Student: Which surface of this type II toxin-antitoxin system RelE/ParE family toxin, from Alphaproteobacteria, does the nanobody cover? Here are the starting sequences.

Target: MPEPELAFQVAFFATPNGNKPAWEFLKLLDKEDRSRVGFDLKRVQIGFPVGMPLCRPFGDGLYELRCSLPSKREARLLFFVFEDTLIIVSGFIKKTQKTPEQELQKARERKKEFLSNTSKE

Nanobody: DVQLVESGGGVVQPGGSLRLSCVASGYTFSDLSLGWYRQAPGKEREKVAHIITDSRAYYADSAKGRFTISRDESKNTVYLQMNSLRPEDTAAYYCRALNLDTTKFYWGQGTLVTVSS

In silico complex, binder last:
Amino acid sequence: MPEPELAFQVAFFATPNGNKPAWEFLKLLDKEDRSRVGFDLKRVQIGFPVGMPLCRPFGDGLYELRCSLPSKREARLLFFVFEDTLIIVSGFIKKTQKTPEQELQKARERKKEFLSNTSKE
Amino acid sequence: DVQLVESGGGVVQPGGSLRLSCVASGYTFSDLSLGWYRQAPGKEREKVAHIITDSRAYYADSAKGRFTISRDESKNTVYLQMNSLRPEDTAAYYCRALNLDTTKFYWGQGTLVTVSS
């Protein structure tokens, strides 16, 4: 059987300076944890929209990918969708039951920055 | 920085055809998600079609069945084949790239399409 076709592309948001916060977060994970995030992300690429437990919508077009890692930690990637592309704007290890407001605010700002470029001439 | 140069616009009668071309340079073409947008006088710019890096194409409702977007990796070019043109297709047509590595957008300067008797 051929591998399933990915319905969505992935891009890791880059700041104006070229930093990629979510990519840098993934680089800090050990190999096994990073591989699990990649597997879960691919599942979203195949089947988005995907609901709980894999993805949680926050409203305003922002979503949370929810990964249970081999290291017993919980990783979260925040993303939005643009033109059949998942734009990954934030990544973190969940420390509490609630998604940190600081991470949500960063994701919203990055989404706004990305979208502001779509109307430039 | 990505540079986009459109060509192929012109004047055509209703029912006619045109093929628009957009040559991209300044970055690896395979990292670009590409699209065509248009803006008629007095209207907002609107998406016509886009094509992602594995060549899957997506269309606005107004373009489905009449327009075909395609990409040629060997020529660093994205095309819009426009068939069965109507007067309401009259607009400036713009090539747009999303660089998936940098998450930045780039616009061409546009090419004018006029459909009239």
């Amino acid at each position: 059987m051929p591998e399933p076709e990915l319905a969505f592309q992935v891009a890791f948001f880059a700041t104006p300076n070229g930093n990629k916060p979510a990519w840098e977060f993934l680089k800090l994970l050990d190999k096994e944890d990073r591989s699990r995030v990649g597997f879960d992300l691919k599942r979203v690429q195949i089947g988005f929209p995907v609901g709980m437990p894999l993805c949680r919508p926050f409203g305003d077009g922002l979503y949370e990918l929810r990964c249970s890692l081999p290291s017993k930690r919980e990783a979260r990637l925040l993303f939005f969708v643009f033109e059949d592309t998942l734009i990954i704007v934030s990544g973190f290890i969940k420390k509490t039951q609630k998604t940190p407001e600081q991470e949500l605010q960063k994701a919203r700002e990055r989404k706004k920055e990305f979208l502001s470029n779509t109307s430039k001439e | 920085d990505v540079q986009l140069v459109e060509s192929g616009g012109g004047v055509v009668q209703p029912g006619g055809s045109l093929r628009l071309s957009c040559v991209a340079s300044g970055y690896t073409f395979s990292d670009l998600s590409l699209g065509w947008y248009r803006q008629a006088p007095g209207k907002e710019r609107e998406k016509v079609a886009h094509i992602i890096t594995d060549s899957r194409a997506y269309y606005a409702d107004s373009a489905k069945g009449r327009f075909t977007i395609s990409r040629d990796e060997s020529k660093n070019t994205v095309y819009l084949q426009m068939n069965s043109l109507r007067p309401e297709d009259t607009a400036a047509y713009y090539c747009r790239a999303l660089n998936l590595d940098t998450t930045k957008f780039y616009w061409g300067q546009g090419t004018l399409v006029t459909v009239s008797s």

Tutor: It covers the target's strands around Gln9 and Phe82, the loops carrying Glu5, Lys20, Glu83 and Asp84, and the helix bearing Phe114 and Thr118. Numbering is sequential along each chain, with no antibody scheme, and every substitution is in the binder. All structures and outcomes here are model predictions, so experiments might tell a different story.

Student: What happens in the first round, with Arg56Ile/Phe105Asn?

Tutor: It scores far below the starting design, which stays. Arg56 in CDR2 forms a salt bridge with the target's Glu5, while Phe105 in CDR3 rests against its Phe82, Phe114, Asn117 and Thr118. The variant has no reliable predicted placement. Losing either the charge pair or the nonpolar packing could be responsible.

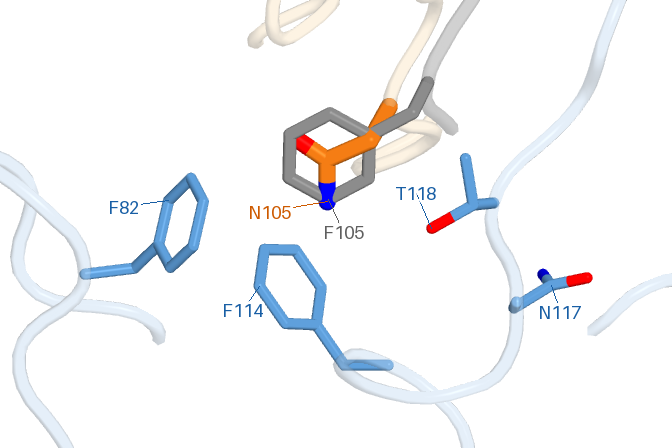
Phe105Asn near the target's Phe82, Phe114, Asn117 and Thr118, with the old side chain gray, the new one orange and target residues blue. In every panel, a dashed line is a polar contact in that particular model; the text follows the consensus of the predictions, so the two can differ.

Student: What about Ser33Tyr/Tyr58His?

Tutor: This pair scores below the start and is dropped. In CDR1, Ser33 grazes the target's Gln9, and the larger tyrosine only brushes that area. His58 in CDR2 adds a hydrogen bond to the target's Asp84, but the binder's Thr53 loses its backbone bond to Gln9. Neither substitution can be singled out.

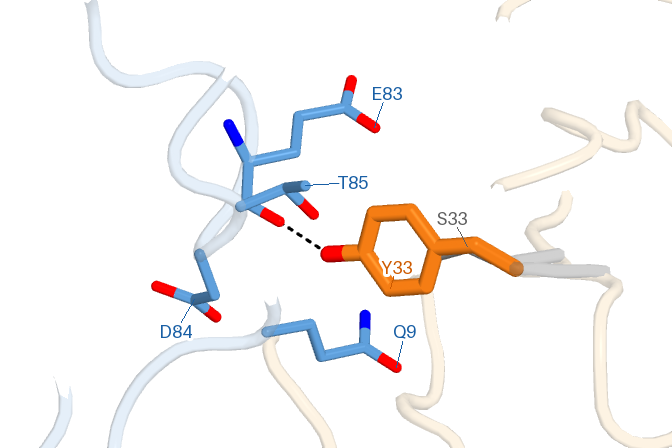
Ser33Tyr with the target's Gln9, Glu83, Asp84 and Thr85.

Student: And Tyr58Ser alone?

Tutor: It scores above the start and becomes the best design so far. Tyrosine lies against the target's Asp84, whereas serine hardly reaches it, and the binder's Ile52 now packs there. Removing the ring may let CDR2 settle more comfortably against this acidic turn.

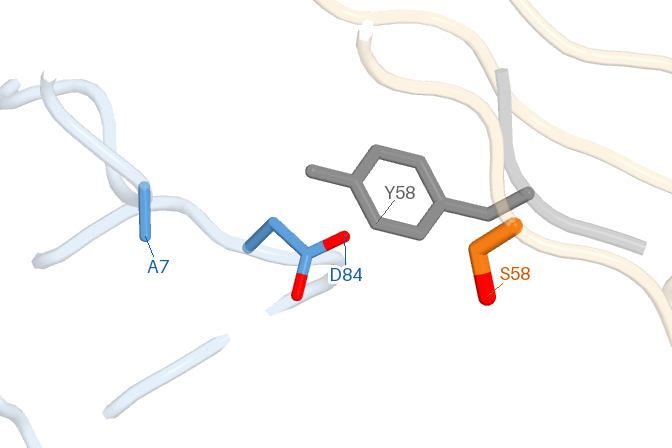
Tyr58Ser with the target's Ala7 and Asp84.

Student: With Ser58 in place, how does Ile52Asn/Thr103Arg do?

Tutor: Far below the best design so far. Asn52 trades packing on the target's Asp84 for a hydrogen bond to the Glu83 backbone. In CDR3, Arg103 keeps threonine's contacts with the target's Phe13, Ala14 and Phe114 and adds a salt bridge to Glu113. However, the binder's Leu98 leaves Phe114 and its Asp101 loses a backbone bond to Lys20, so the long arginine may be displacing its own loop.

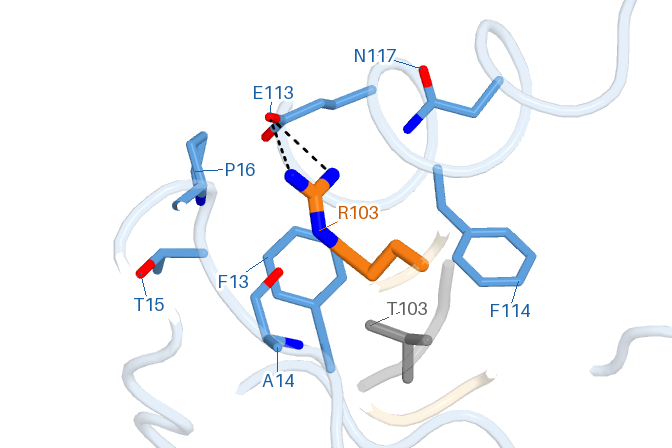
Thr103Arg among the target's Phe13, Ala14, Pro16, Glu113 and Phe114.

Student: What comes of Ser55Pro/Phe105Tyr?

Tutor: It scores below the Ser58 design. Tyr105 keeps most of phenylalanine's packing and hydrogen bonds to the backbone of the target's Leu115. Pro55 gives up serine's faint touch on the target's Glu5, and the binder's Ile52 and Arg56 both lose packing. Proline might constrain CDR2 awkwardly, though its effect isn't isolated.

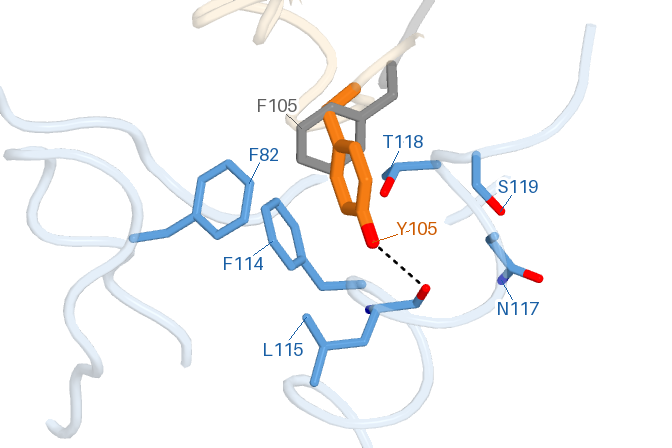
Phe105Tyr beside the target's Phe82, Phe114, Leu115 and Thr118.

Student: How about Ser58Asp/Asp101Ile?

Tutor: That also lands below the best design so far. Asp58 puts a negative charge beside the target's Asp84. In CDR3, Ile101 keeps the backbone hydrogen bond to the target's Lys20 but cannot form aspartate's salt bridge. Added repulsion and lost attraction are both plausible costs.

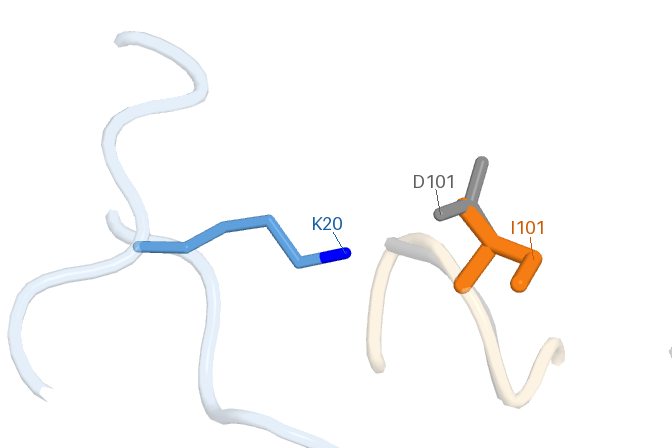
Asp101Ile next to the target's Lys20.

Student: What does Leu32Tyr/Ile52Leu give?

Tutor: A design that scores below the Ser58 one. Position 32 in CDR1 has no lasting contact with the target as either residue. Leu52 keeps the packing on the target's Gln9 but leaves Asp84, and the binder's His50 loses its hydrogen bond to the Glu83 backbone.

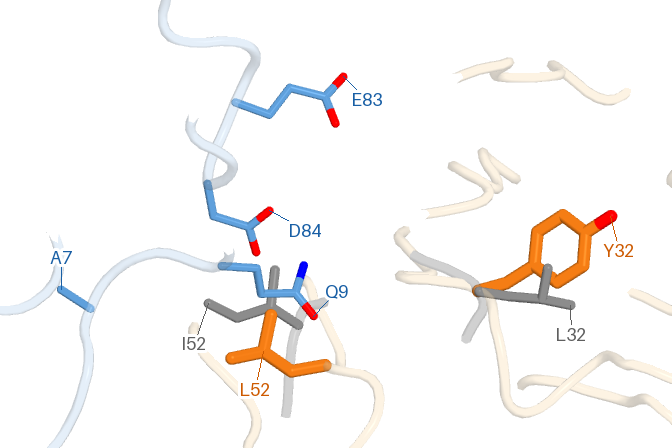
Leu32Tyr/Ile52Leu with the target's Ala7, Gln9, Glu83 and Asp84.

Student: And Leu98Gly/Thr102Val, both in CDR3?

Tutor: They score far below the best design so far, and the complex cannot be modelled with confidence. Leu98 nestles against the target's Phe82 and Phe114, whereas Thr102 only skims Ala14. Glycine removes a hydrophobic side chain and loosens the backbone, making it the likelier cause, though the two aren't separated.

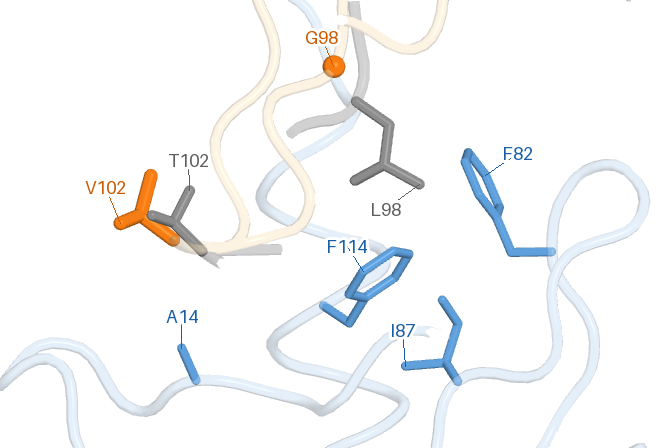
Leu98Gly/Thr102Val near the target's Ala14, Phe82, Ile87 and Phe114.

Student: What does Ile52Leu do by itself?

Tutor: It scores about level with the Ser58 design, which stays. Leucine again holds the target's Gln9 and leaves Asp84, and the binder's His50 again loses its backbone partner. Those losses seem tolerable, so the earlier drop points toward Leu32Tyr, perhaps through an effect on the nanobody's own fold.

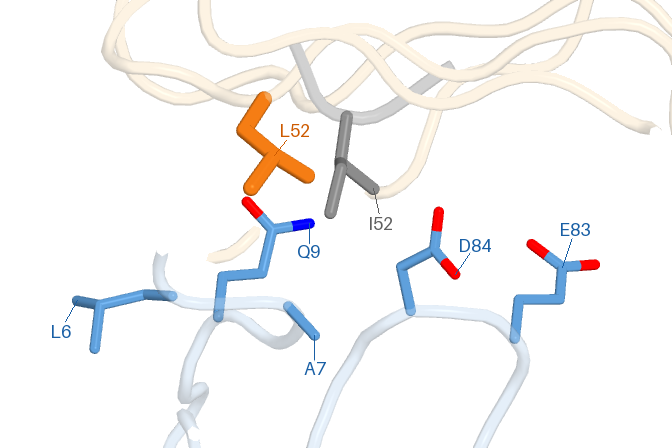
Ile52Leu with the target's Ala7, Gln9, Glu83 and Asp84.

Student: Where does Arg96Glu/Leu100Trp land?

Tutor: Far below the best design so far, with no dependable binding position predicted. Arg96 in CDR3 pairs with the target's Glu83, and glutamate would turn that attraction into repulsion. Leu100 sits on the target's small Ala11, where tryptophan may not fit. Either could disrupt the interface.

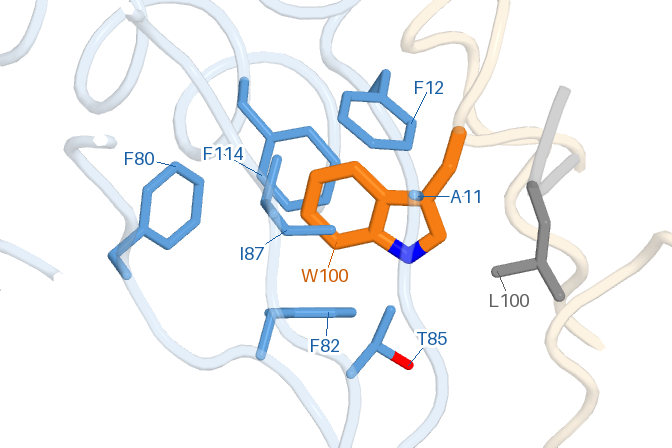
Leu100Trp laid onto the earlier design's pose, near the target's Ala11, Phe82, Thr85 and Ile87.

Student: What about Ile52Leu/Asp54Asn?

Tutor: This scores above the Ser58 design, and both substitutions are carried forward. Asp54 has no stable target contact, whereas Asn54 hydrogen bonds to the backbone of the target's Leu6. Leu52 here packs on both Gln9 and Asp84. Since Ile52Leu alone is neutral, asparagine probably supplies the gain, at least alongside leucine: it can donate a hydrogen bond and removes a negative charge near the target's Glu5.

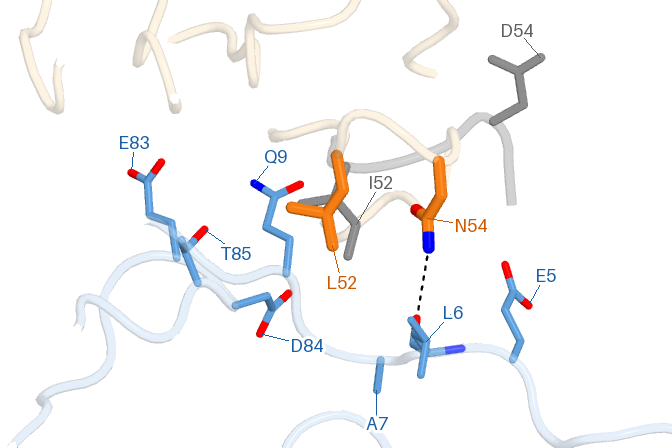
Ile52Leu/Asp54Asn with the target's Glu5, Leu6, Gln9 and Asp84.

Student: On that design, how does Thr28Pro fare?

Tutor: It scores about the same and isn't kept. Neither residue at this CDR1 position makes steady contact with the target, which fits the lack of change.

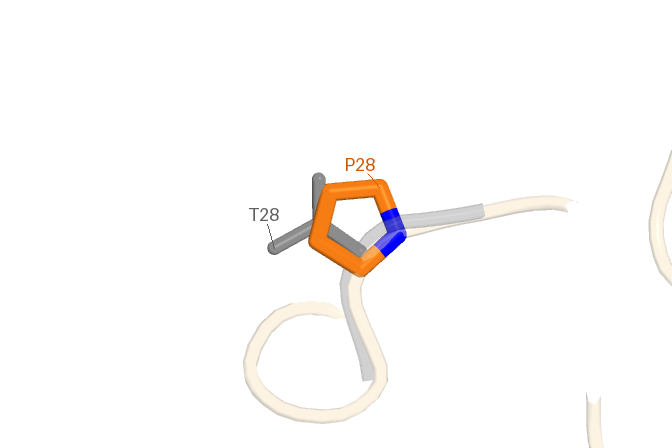
Thr28Pro, with no target residue close enough to be drawn.

Student: And His50Lys/Thr103Met?

Tutor: The pair falls far below the best design so far. Lys50 in CDR2 turns histidine's hydrogen bond with the target's Asp84 into a salt bridge. Met103 reaches the target's Ile87 but loses threonine's bond to the Ala14 backbone. Meanwhile, the binder's Ser33 and Leu100 lose contacts with Gln9, and Asn54 lets go of Leu6. The local gains may come at the expense of the wider fit.

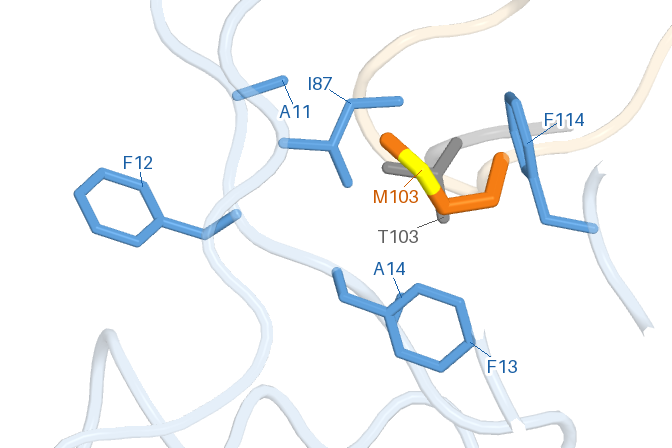
Thr103Met among the target's Phe13, Ala14, Ile87 and Phe114.

Student: What happens with Thr103Tyr alone?

Tutor: It too scores far below. Tyrosine replaces the bond to the target's Ala14 with backbone hydrogen bonds along Ala11, Phe12 and Phe13, and it packs extensively. Yet the same contacts with Gln9 and Leu6 disappear. Arginine, methionine and tyrosine are all larger than threonine, which suggests that bulk here shifts the binder out of position.

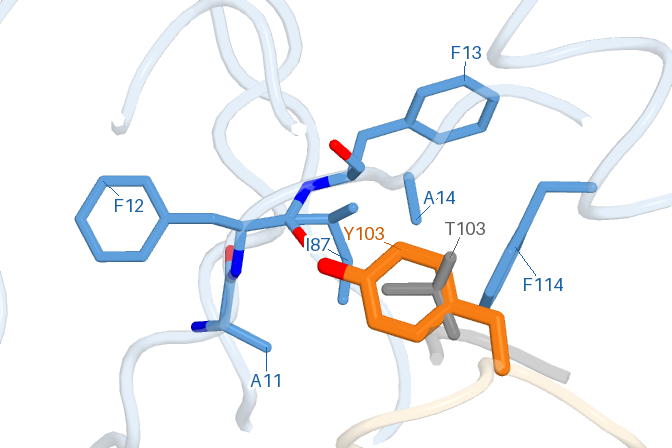
Thr103Tyr beside the target's Ala11, Phe12, Phe13, Ala14, Ile87 and Phe114.

Student: How does Asn54His/Arg56Gly compare?

Tutor: It comes in far below the best design so far. His54 lacks asparagine's bond to the target's Leu6, and Gly56 gives up both the salt bridge to Glu5 and the packing on Ala7. Together they appear to release CDR2's hold on the target's N-terminal loop.

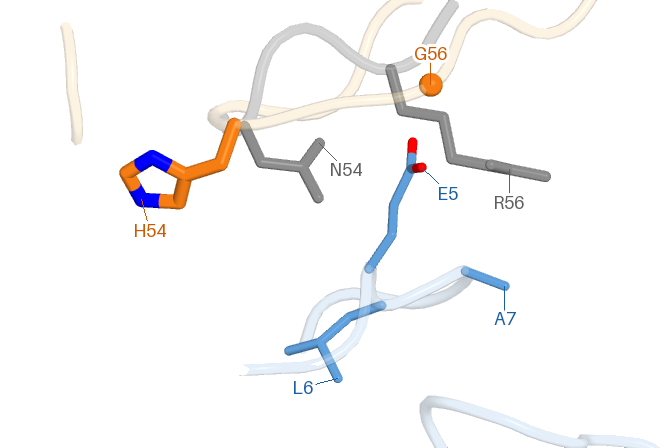
Asn54His/Arg56Gly facing the target's Glu5, Leu6 and Ala7.

Student: What about Phe105Val?

Tutor: It scores roughly level, so phenylalanine stays. Valine still packs on the target's Phe114 and Thr118 but no longer on Phe82 or Asn117. The binder's Leu98 picks up Phe82 and Thr85, possibly compensating. In this design, the aromatic ring seems dispensable.

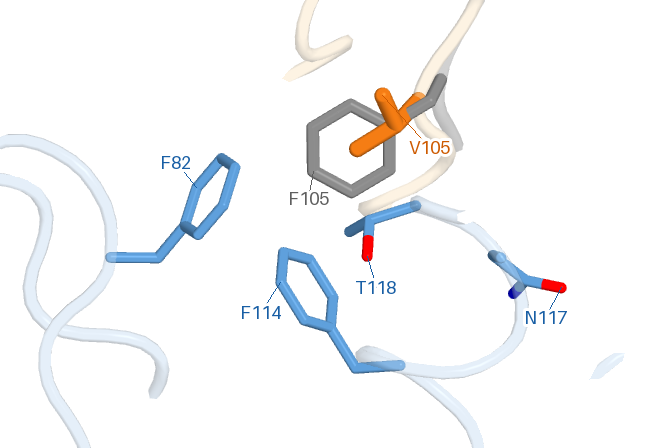
Phe105Val with the target's Phe82, Phe114, Asn117 and Thr118.

Student: And Ser33Ala/Arg96Val?

Tutor: That scores above the best design so far and takes its place. Ala33 loses the hydrogen bond that serine makes to the target's Gln9 in the preceding design, and Val96 loses the salt bridge to Glu83. Elsewhere, the binder's Tyr37 gains packing on Glu83, Tyr94 on Lys120 and Leu98 on Thr85, while Phe105 leaves Phe114 and Asn117. Smaller side chains may allow a closer fit, but the contacts don't clearly explain the gain or show which substitution brings it.

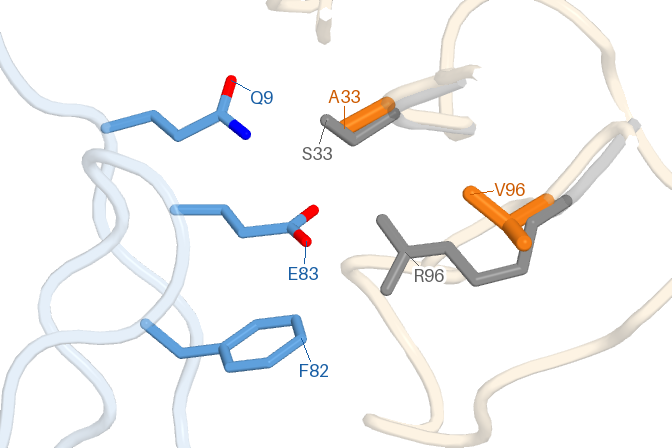
Ser33Ala/Arg96Val with the target's Gln9, Phe82 and Glu83.

Student: With those kept, what does Leu52Asn/Arg56Phe do?

Tutor: It scores far below, and the nanobody is modelled in a different position. Asn52 leaves the target's Gln9 and Asp84 to bond with the backbone of Ile46 and Phe48, while Phe56 only grazes Phe48. Removing both leucine's packing and arginine's salt bridge to Glu5 probably leaves the original site too weakly held in the prediction.

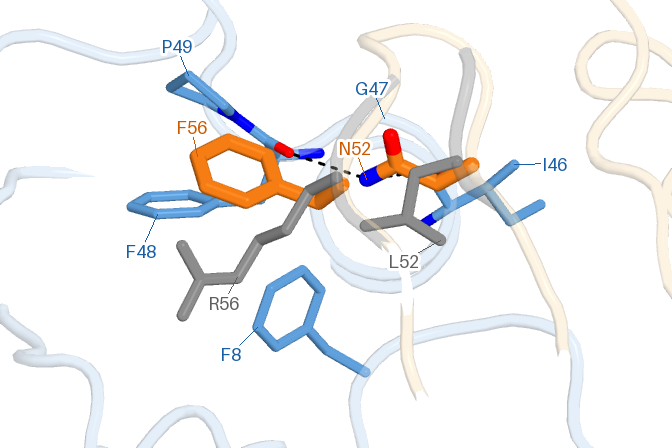
Leu52Asn/Arg56Phe, with the old binder laid onto the new pose, near the target's Ile46, Gly47 and Phe48.

Student: And Leu52Met/Phe105Val?

Tutor: This scores far below the best design so far. Met52 keeps the target's Gln9 but swaps Asp84 for Ala7 and Phe8, and the binder's His50 and Asn54 lose their bonds to the target's backbone. Val105 retains packing on the target's Phe82 and Thr118 and adds Phe114. Its earlier neutrality casts suspicion on methionine, although that comparison was made before Ser33Ala/Arg96Val.

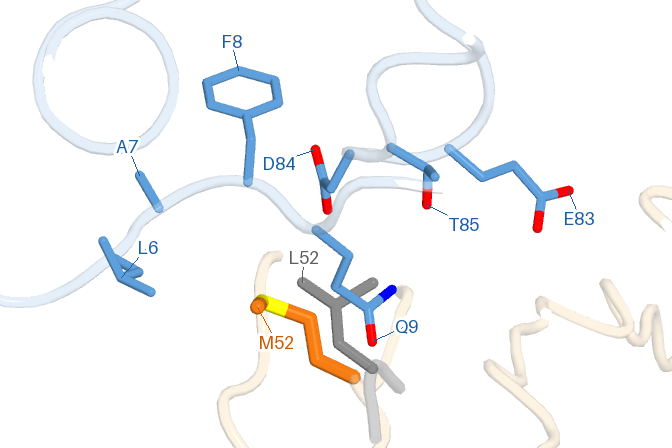
Leu52Met with the target's Ala7, Phe8, Gln9 and Asp84.

Student: Which design is best overall?

Tutor: The one carrying Ser33Ala/Ile52Leu/Asp54Asn/Tyr58Ser/Arg96Val. It scores far above the start, and its interface is predicted with confidence.

Final nanobody: DVQLVESGGGVVQPGGSLRLSCVASGYTFSDLALGWYRQAPGKEREKVAHILTNSRASYADSAKGRFTISRDESKNTVYLQMNSLRPEDTAAYYCVALNLDTTKFYWGQGTLVTVSS

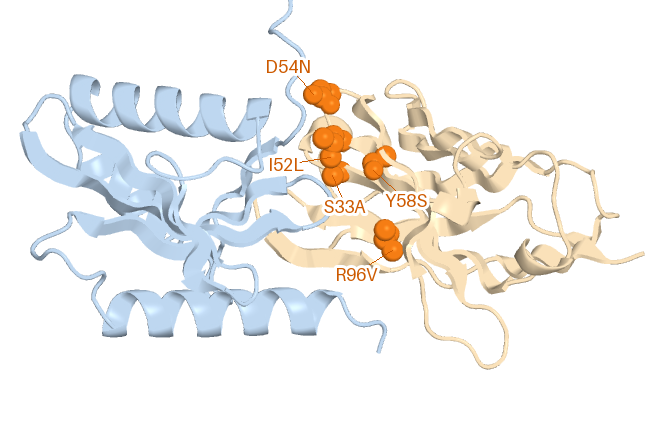
The whole final complex, with the target pale blue, the binder pale orange and side chains that differ from the start as orange spheres.

Student: So what does this target want from a binder?

Tutor: In CDR2, the predictions favor Arg56 opposite the target's Glu5, a neutral hydrogen bond donor such as Asn54 for the Leu6 backbone, and leucine or isoleucine at 52 against Gln9, which the binder's Thr53 also holds. The target's Glu83 and Asp84 are met by the binder's Tyr37 and His50, with a small, uncharged residue favored at 58. The salt bridge from binder position 96 is dispensable, at least when Val96 accompanies Ala33.

In CDR3, they favor Leu98 and a nonpolar residue at 105 for the target's Phe82 and Phe114 patch, Leu100 over Ala11, Asp101 facing Lys20, and compact Thr103 beside Phe13 and Ala14. The framework's Trp107 covers the target's Thr118 to Lys120. Several of these preferences rest on paired substitutions and so remain tentative.

The predictions argue against bulk at binder position 103, negative charges facing the target's acidic loops, and stripping away Arg56 or Leu98. A new hydrogen bond or salt bridge seems of little value if it unseats the surrounding loops.